The starting design is a 92-residue minibinder that lays the strands of its sheet against the target, a DUF1652 domain-containing protein from Pseudomonas.

Target sequence: MALPHLERPMAIRRHFEIRYRIHGQMKLFVQTDSQMTDSDAWYYACLHAGIGLMHDLTPPSEEIVVLKHHAERSGLTDVSWQEQT

Starting design: SVEVAQHVTRDPQNIVSADLSIMSRDMPAVRRLVAELLARNGLSEEPQEGVSVTVTQFSPKILYLRIREPDADERELRRLMEDFKAELRAAL

Predicted structure:
């Protein structure tokens, strides 16, 4: 905890629309997070699709390239995201 | 019983993300214990200074917890996740 210093803004709750294709079907959901990157979106899409959920990944862990390869082997493609305002 | 998996990473902006995937047949107990474990460590889903906590239920049996903290000590967050896993396994 802590607090040291000058400007420590509250972490804000942001809402991101994530889209992906799985076995030819487009899927869409809203995910809450403080930020979103392409890696985050692929990871969340995997979770939403039920892919690879119970693997214990040790650091250093997956780069976006590895995540994409795992997801694509399971039929998950075309991940994109957009923040809702 | 319960299955728990963790994942701790650091991105190029030096934000550490510590994730737990929790699978259980007793989701009410999981949700209750996760809330207790978060509170015990001064964490909650409500907006906090410097730390982000997200809890998402992806199915009736799967709960996902993510903690993000800029400039955090990766080892300390990993230790916290190990503690959460141990508590979950002991209680469920």
């Amino acid at each position: 905890m802590a607090l040291p210093h000058l400007e420590r803004p509250m972490a804000i709750r942001r809402h991101f629309e994530i889209r992906y294709r799985i076995h030819g079907q487009m899927k869409l959901f809203v995910q809450t997070d403080s930020q979103m990157t392409d890696s985050d979106a692929w990871y969340y899409a995997c979770l939403h699709a039920g892919i690879g959920l119970m693997h214990d990944l040790t650091p250093p862990s997956e780069e976006i390239v590895v995540l994409k390869h795992h997801a694509e082997r399971s039929g998950l493609t075309d991940v994109s995201w957009q923040e809702q305002t | 019983s319960v299955e728990v998996a963790q994942h701790v990473t650091r991105d190029p902006q030096n934000i550490v993300s510590a994730d737990l995937s929790i699978m259980s047949r007793d989701m009410p107990a999981v949700r209750r214990l996760v809330a207790e474990l978060l509170a015990r460590n001064g964490l909650s889903e409500e907006p906090q200074e410097g730390v982000s906590v997200t809890v998402t239920q992806f199915s009736p049996k799967i709960l996902y917890l993510r903690i993000r903290e800029p400039d955090a000590d990766e080892r300390e967050l990993r230790r916290l996740m190990e503690d959460f896993k141990a508590e979950l396994r002991a209680a469920l």

On the binder's fourth strand, R66 and R68 form salt bridges with target D33 and D40. Nearby, binder F58 and Y64 rest against a target helix bearing Y43, Y44, L47 and H48. The binder's first strand meets the target loop around M54 and D56, while a binder loop containing E45, Q48 and E49 runs beside target R8, A11 and R13.

All structures and effects on binding here are a model's predictions, presumably reasonable but not measured. Each variant makes one edit to the binder and is compared with the parent, the best design up to that point.

What does T54→L do on the binder's third strand?

Prediction: The variant ranks far worse. Threonine only grazes target Q31, T32 and D33, yet with leucine the binder cannot be placed reliably. Such light contacts do not explain the size of the loss, though a larger, nonpolar side chain may fit poorly beside this polar stretch.

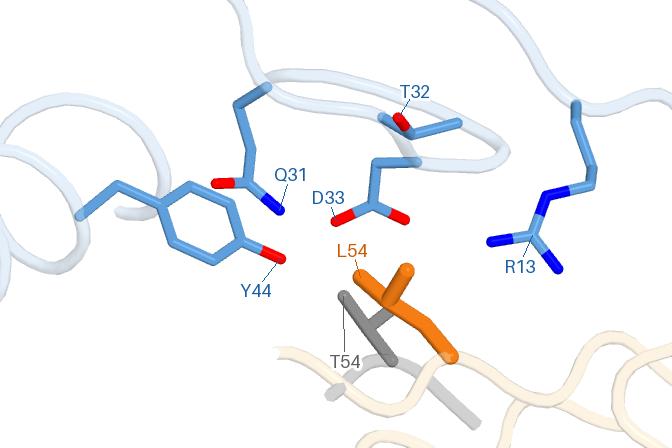
T54→L near target Q31, T32 and D33, with the old side chain in gray, the new one in orange and target residues in blue. The close-ups each come from a single predicted structure, whose polar contacts are dashed; the text counts only contacts that most of the models share.

How does R68→H, on the fourth strand, affect binding?

Prediction: It is predicted to weaken binding greatly. Arginine pairs with target D33 and D40, lies against D33 and Q35, and hydrogen bonds to the Q35 backbone. Histidine leaves the binding arrangement uncertain, probably because it is shorter and mostly uncharged at neutral pH.

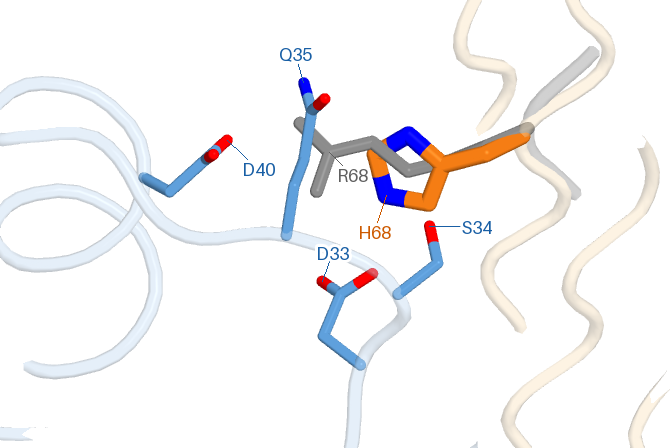
R68→H, overlaid on the parent's pose, with target D33, Q35 and D40.

What about R68→S at the same position?

Prediction: This variant ranks far below the parent. No dependable complex emerges. Serine can form hydrogen bonds, but it has neither the charge nor, presumably, the reach to replace arginine's salt bridges to target D33 and D40.

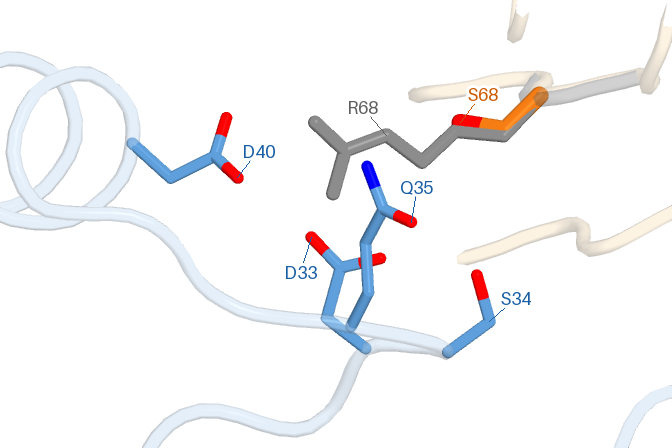
R68→S beside target D33, Q35 and D40, superimposed on the parent's pose.

How does R68→L compare with the parent?

Prediction: It is predicted to bind much more weakly. Leucine offers hydrocarbon surface like the stem of arginine, but nothing to pair with the target's aspartates, and the binder's placement becomes unclear. Packing alone seems insufficient here.

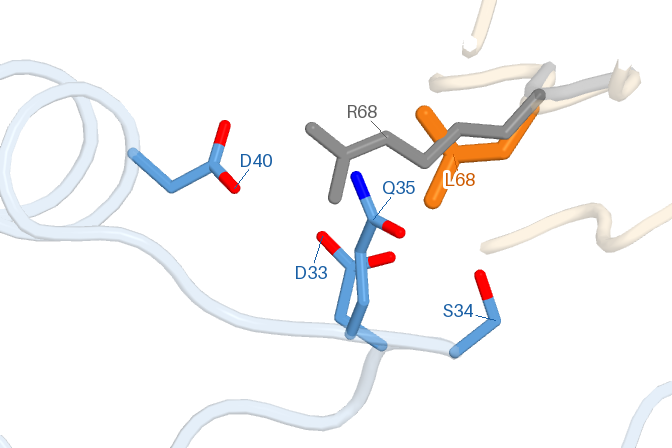
R68→L in the parent's pose, facing target D33, Q35 and D40.

What follows from I15→V on the second strand?

Prediction: The variant ranks worse, so the starting design remains the parent. Isoleucine makes only glancing contact with target Q35, and valine, one carbon smaller, yields no trustworthy pose. The contacts do not account for this; an effect on the binder's own packing is possible.

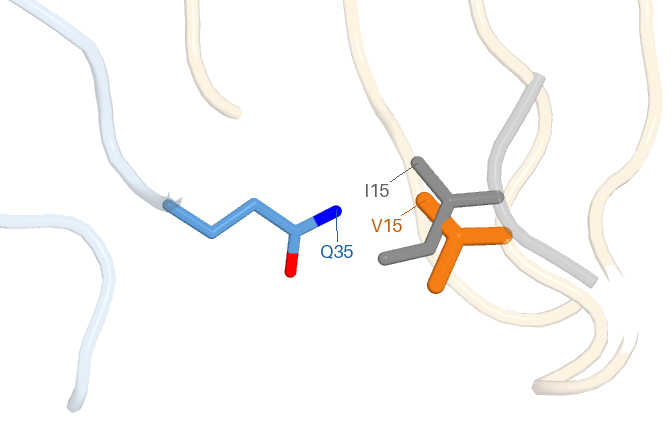
I15→V with target Q35.

What does E49→P do in the loop before the third strand?

Prediction: It is predicted to strengthen binding, and the edit is carried forward. Glutamate lies against target R8, whereas proline rests on target M10. Elsewhere, binder S52 gains a hydrogen bond to target S34, while packing is lost between binder I62 and target L53 and between binder R68 and target D33. Proline's nonpolar ring suits methionine, and its restricted backbone may steady the loop.

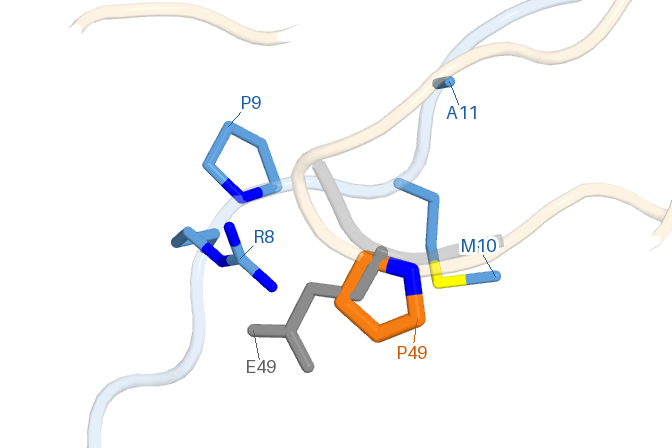
E49→P alongside target R8, P9, M10 and A11.

How does F58→V, on the third strand, fare?

Prediction: It ranks far worse than the new parent. The phenylalanine ring covers target Y44, L47 and H48, while the valine variant has no well-defined placement. A small branched side chain probably cannot span this face of the helix.

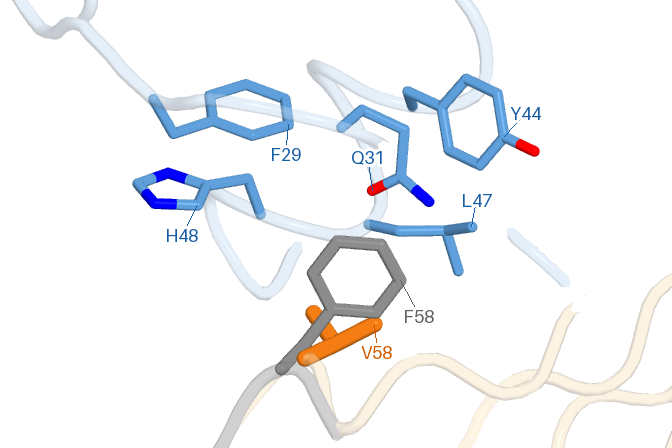
F58→V, overlaid on the parent's pose, with target Y44, L47 and H48.

What is the effect of R66→I on the fourth strand?

Prediction: The edit is predicted to weaken binding sharply. Arginine forms salt bridges with target D33 and D40 and leans on target Y44. With isoleucine the complex is too uncertain to read, plausibly because the acidic patch has lost a positive partner.

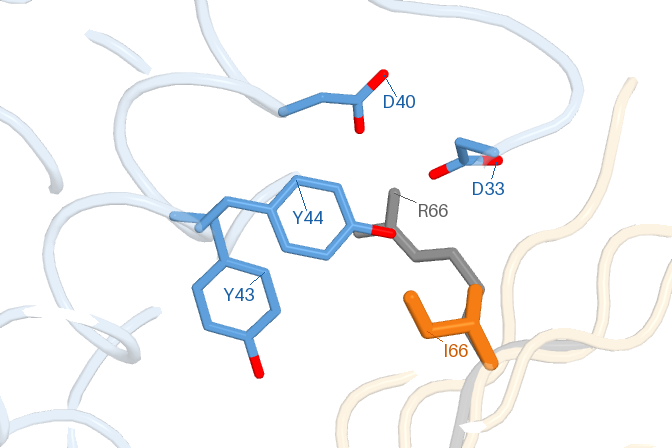
R66→I in the parent's pose, near target D33, D40 and Y44.

What happens with I62→L, earlier on that strand?

Prediction: The variant is predicted to bind more tightly and becomes the parent. Isoleucine has no consistent contact with the target, while leucine just brushes target L47. The two are the same size, so moving the branch away from the backbone may improve the fit, although so faint a contact is only a partial explanation.

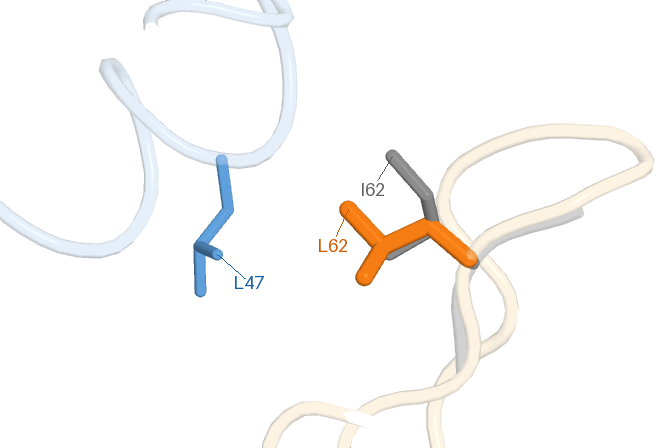
I62→L next to target L47.

How does T54→R change the picture on the third strand?

Prediction: It ranks worse. Threonine sits against target T32 in this parent. Arginine extends that contact to target R13 and D33, but brings its positive charge close to that of R13. Elsewhere, binder A5 meets target H55 and binder Q6 gains a backbone hydrogen bond to target D56, while binder E82 approaches the similarly charged D56 and binder S52 loses its bond to target S34. Repulsion may outweigh the added contact, and since leucine also ranks lower, bulk itself may be unwelcome.

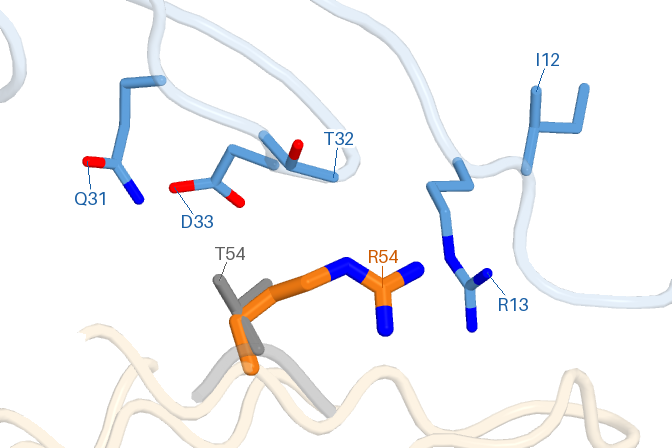
T54→R among target R13, Q31, T32 and D33.

What does H7→Q do on the first strand?

Prediction: Binding is predicted to be essentially unchanged, and the parent keeps H7. Histidine hydrogen bonds to the backbone of target L57 and touches target T58, whereas glutamine packs against L57. That particular hydrogen bond appears to be replaceable.

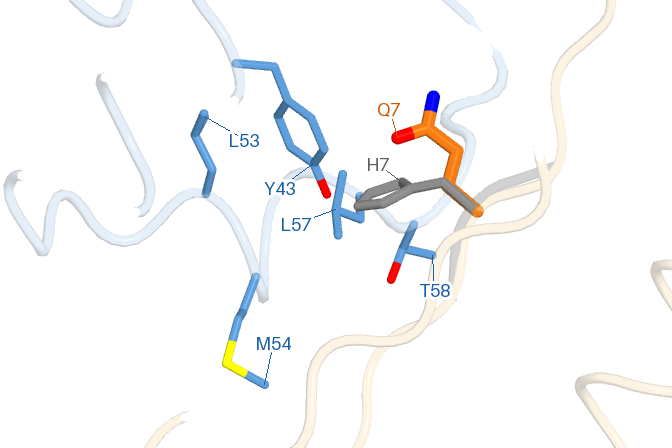
H7→Q near target Y43, L57 and T58.

Where does R68→K rank?

Prediction: It ranks worse than the parent. Lysine keeps the salt bridge to target D33 but gives up the contacts with target D40 and Q35. Binder S52 also loses its bond to target S34, while binder E76 gains packing and a hydrogen bond to the backbone at target M1. The setback is milder than with histidine, serine or leucine, suggesting that charge does part of the job and arginine's broad, flat tip adds the ability to engage several partners.

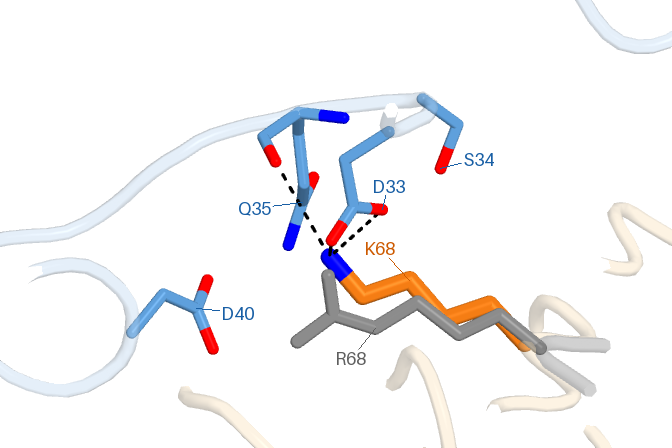
R68→K with target D33, S34, Q35 and D40.

What comes of H7→L?

Prediction: The variant is predicted to bind far more weakly. In place of histidine's contacts with target L57 and T58, there is no reliable arrangement to inspect. Because glutamine is tolerated, the position seems to need a polar side chain more than it needs a ring.

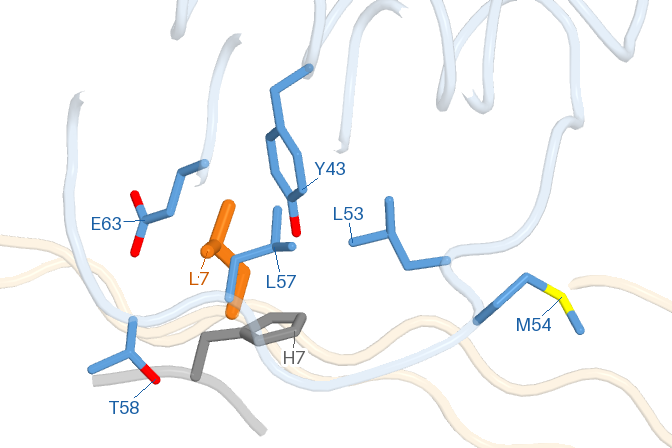
H7→L beside target Y43, L57, T58 and E63.

How does the design respond to T56→A on the third strand?

Prediction: It ranks much worse. Threonine hydrogen bonds to target Q31, and with alanine the binder finds no convincing position. Losing the hydroxyl is a likely cause, though alanine also favors a strand less than threonine does.

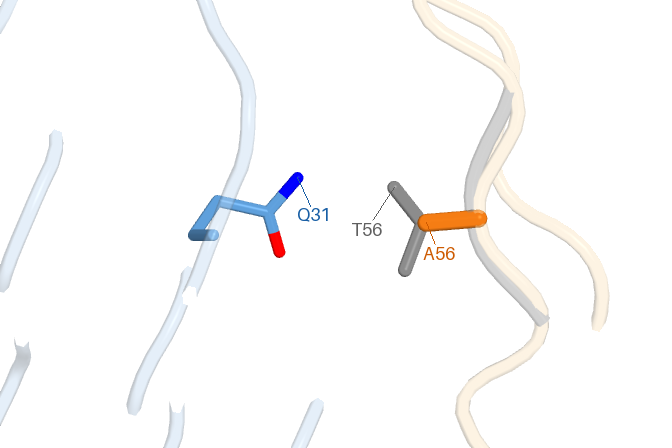
T56→A and target Q31, with the variant superimposed on the parent's pose.

What does R68→I do?

Prediction: It is predicted to weaken binding severely. Isoleucine suits a strand but cannot reproduce arginine's salt bridges to target D33 and D40 or its hydrogen bond to the target Q35 backbone. The pose is unresolved, again pointing to a need for length and positive charge.

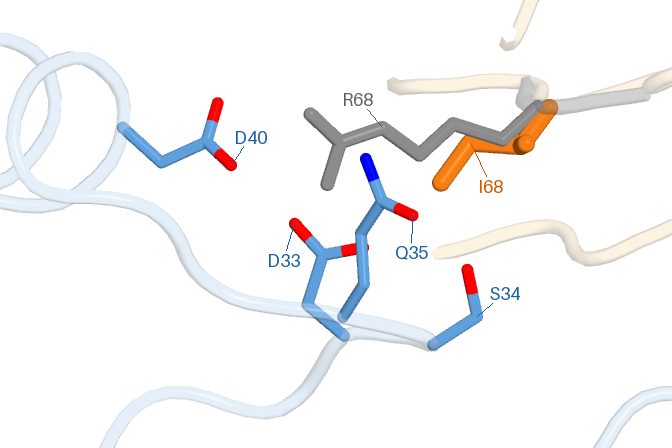
R68→I, overlaid on the parent's pose, with target D33, Q35 and D40.

How does F58→I compare with the parent?

Prediction: The variant ranks far worse. Isoleucine still touches target L47 but loses phenylalanine's contacts with target Y44 and H48, and binder T54 no longer rests on target T32. Together with the valine result, this suggests that hydrophobicity is not enough without the breadth of the ring.

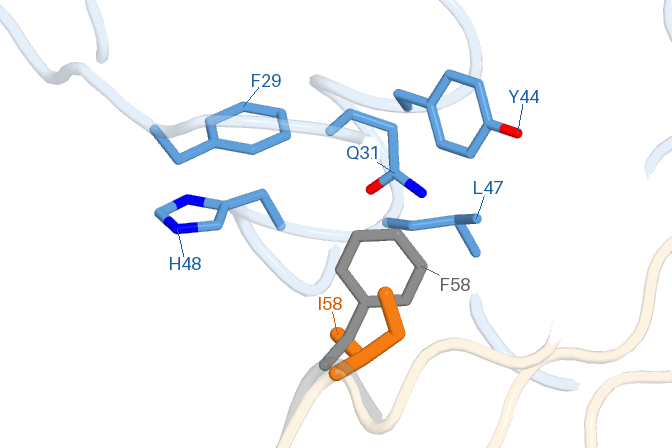
F58→I facing target Y44, L47 and H48.

What happens with R66→V?

Prediction: This variant is predicted to bind much more weakly. In the parent, arginine bridges to target D33 and D40 and both packs against and hydrogen bonds to target Y44. Valine, like isoleucine, leaves the docking in doubt, presumably because a short nonpolar group cannot supply those polar interactions.

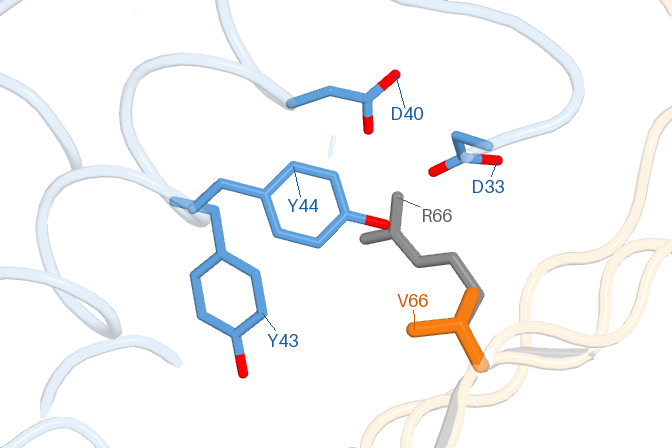
R66→V in the parent's pose, beside target D33, D40 and Y44.

What is the effect of Y64→N on the fourth strand?

Prediction: It is predicted to strengthen binding, and the variant becomes the parent. Tyrosine lies against target Y43, Y44 and L47. Asparagine gives up Y44, stays in contact with Y43 and L47, and adds a hydrogen bond to Y43. New packing appears between binder H7 and target E63, binder D19 and target Y43, and binder L62 and target L47, while binder T54 leaves target T32. The smaller polar side chain may let the neighboring surfaces settle closer together.

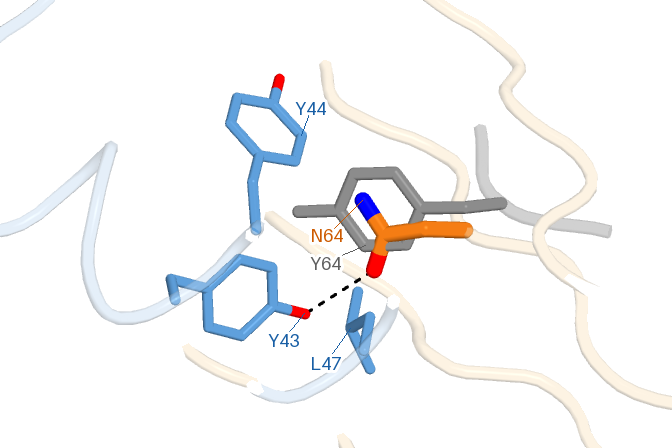
Y64→N with target Y43, Y44 and L47.

What does K85→N do on the binder's second helix?

Prediction: The variant ranks about the same, and the parent keeps K85. Lysine's salt bridge to target D56 gives way to a faint contact between asparagine and target H55, and binder H7 stops packing against target E63. The salt bridge apparently adds little, as is common for charge pairs exposed to water.

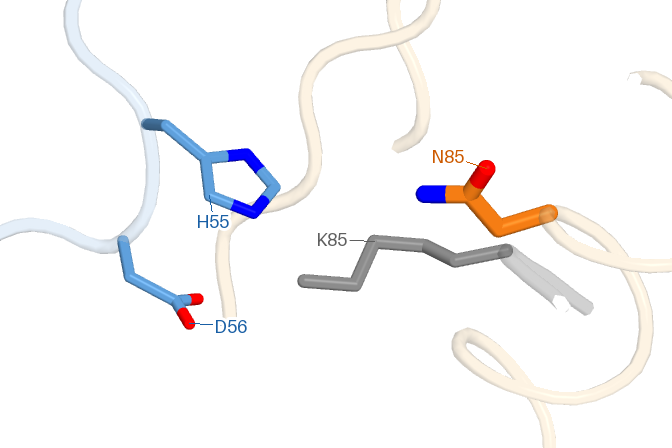
K85→N near target H55 and D56.

The best design overall carries E49→P, I62→L and Y64→N. It ranks far better than the starting design, and its interface is predicted with confidence.

Final design: SVEVAQHVTRDPQNIVSADLSIMSRDMPAVRRLVAELLARNGLSEEPQPGVSVTVTQFSPKLLNLRIREPDADERELRRLMEDFKAELRAAL

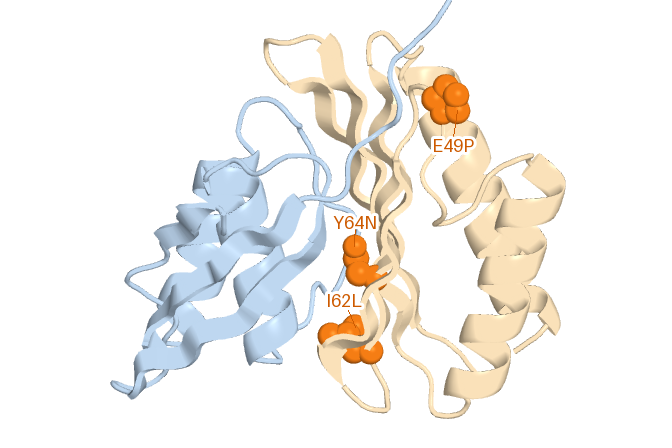
The whole final complex, with the target in pale blue, the binder in pale orange and the side chains that differ from the start as orange spheres.

Against this target, the predictions favor arginine at binder positions 66 and 68, facing the acidic patch of target D33 and D40. They also favor a broad aromatic side chain, F58, across target Y44, L47 and H48, and the hydroxyl of T56 next to target Q31. Around these, the preferred binder residues are proline at 49 against target M10, leucine at 62 against target L47, and a compact polar asparagine at 64 that bonds to target Y43. Binder position 7 accepts histidine or glutamine, and position 85 accepts lysine or asparagine.

The same predictions argue against replacing either arginine, even with lysine at 68, and against trading the ring at 58 for a branched aliphatic group, removing the hydroxyl at 56 or putting leucine at 7. They also disfavor enlarging binder T54 or trimming binder I15, so a residue that scarcely meets the target should not be assumed free to change.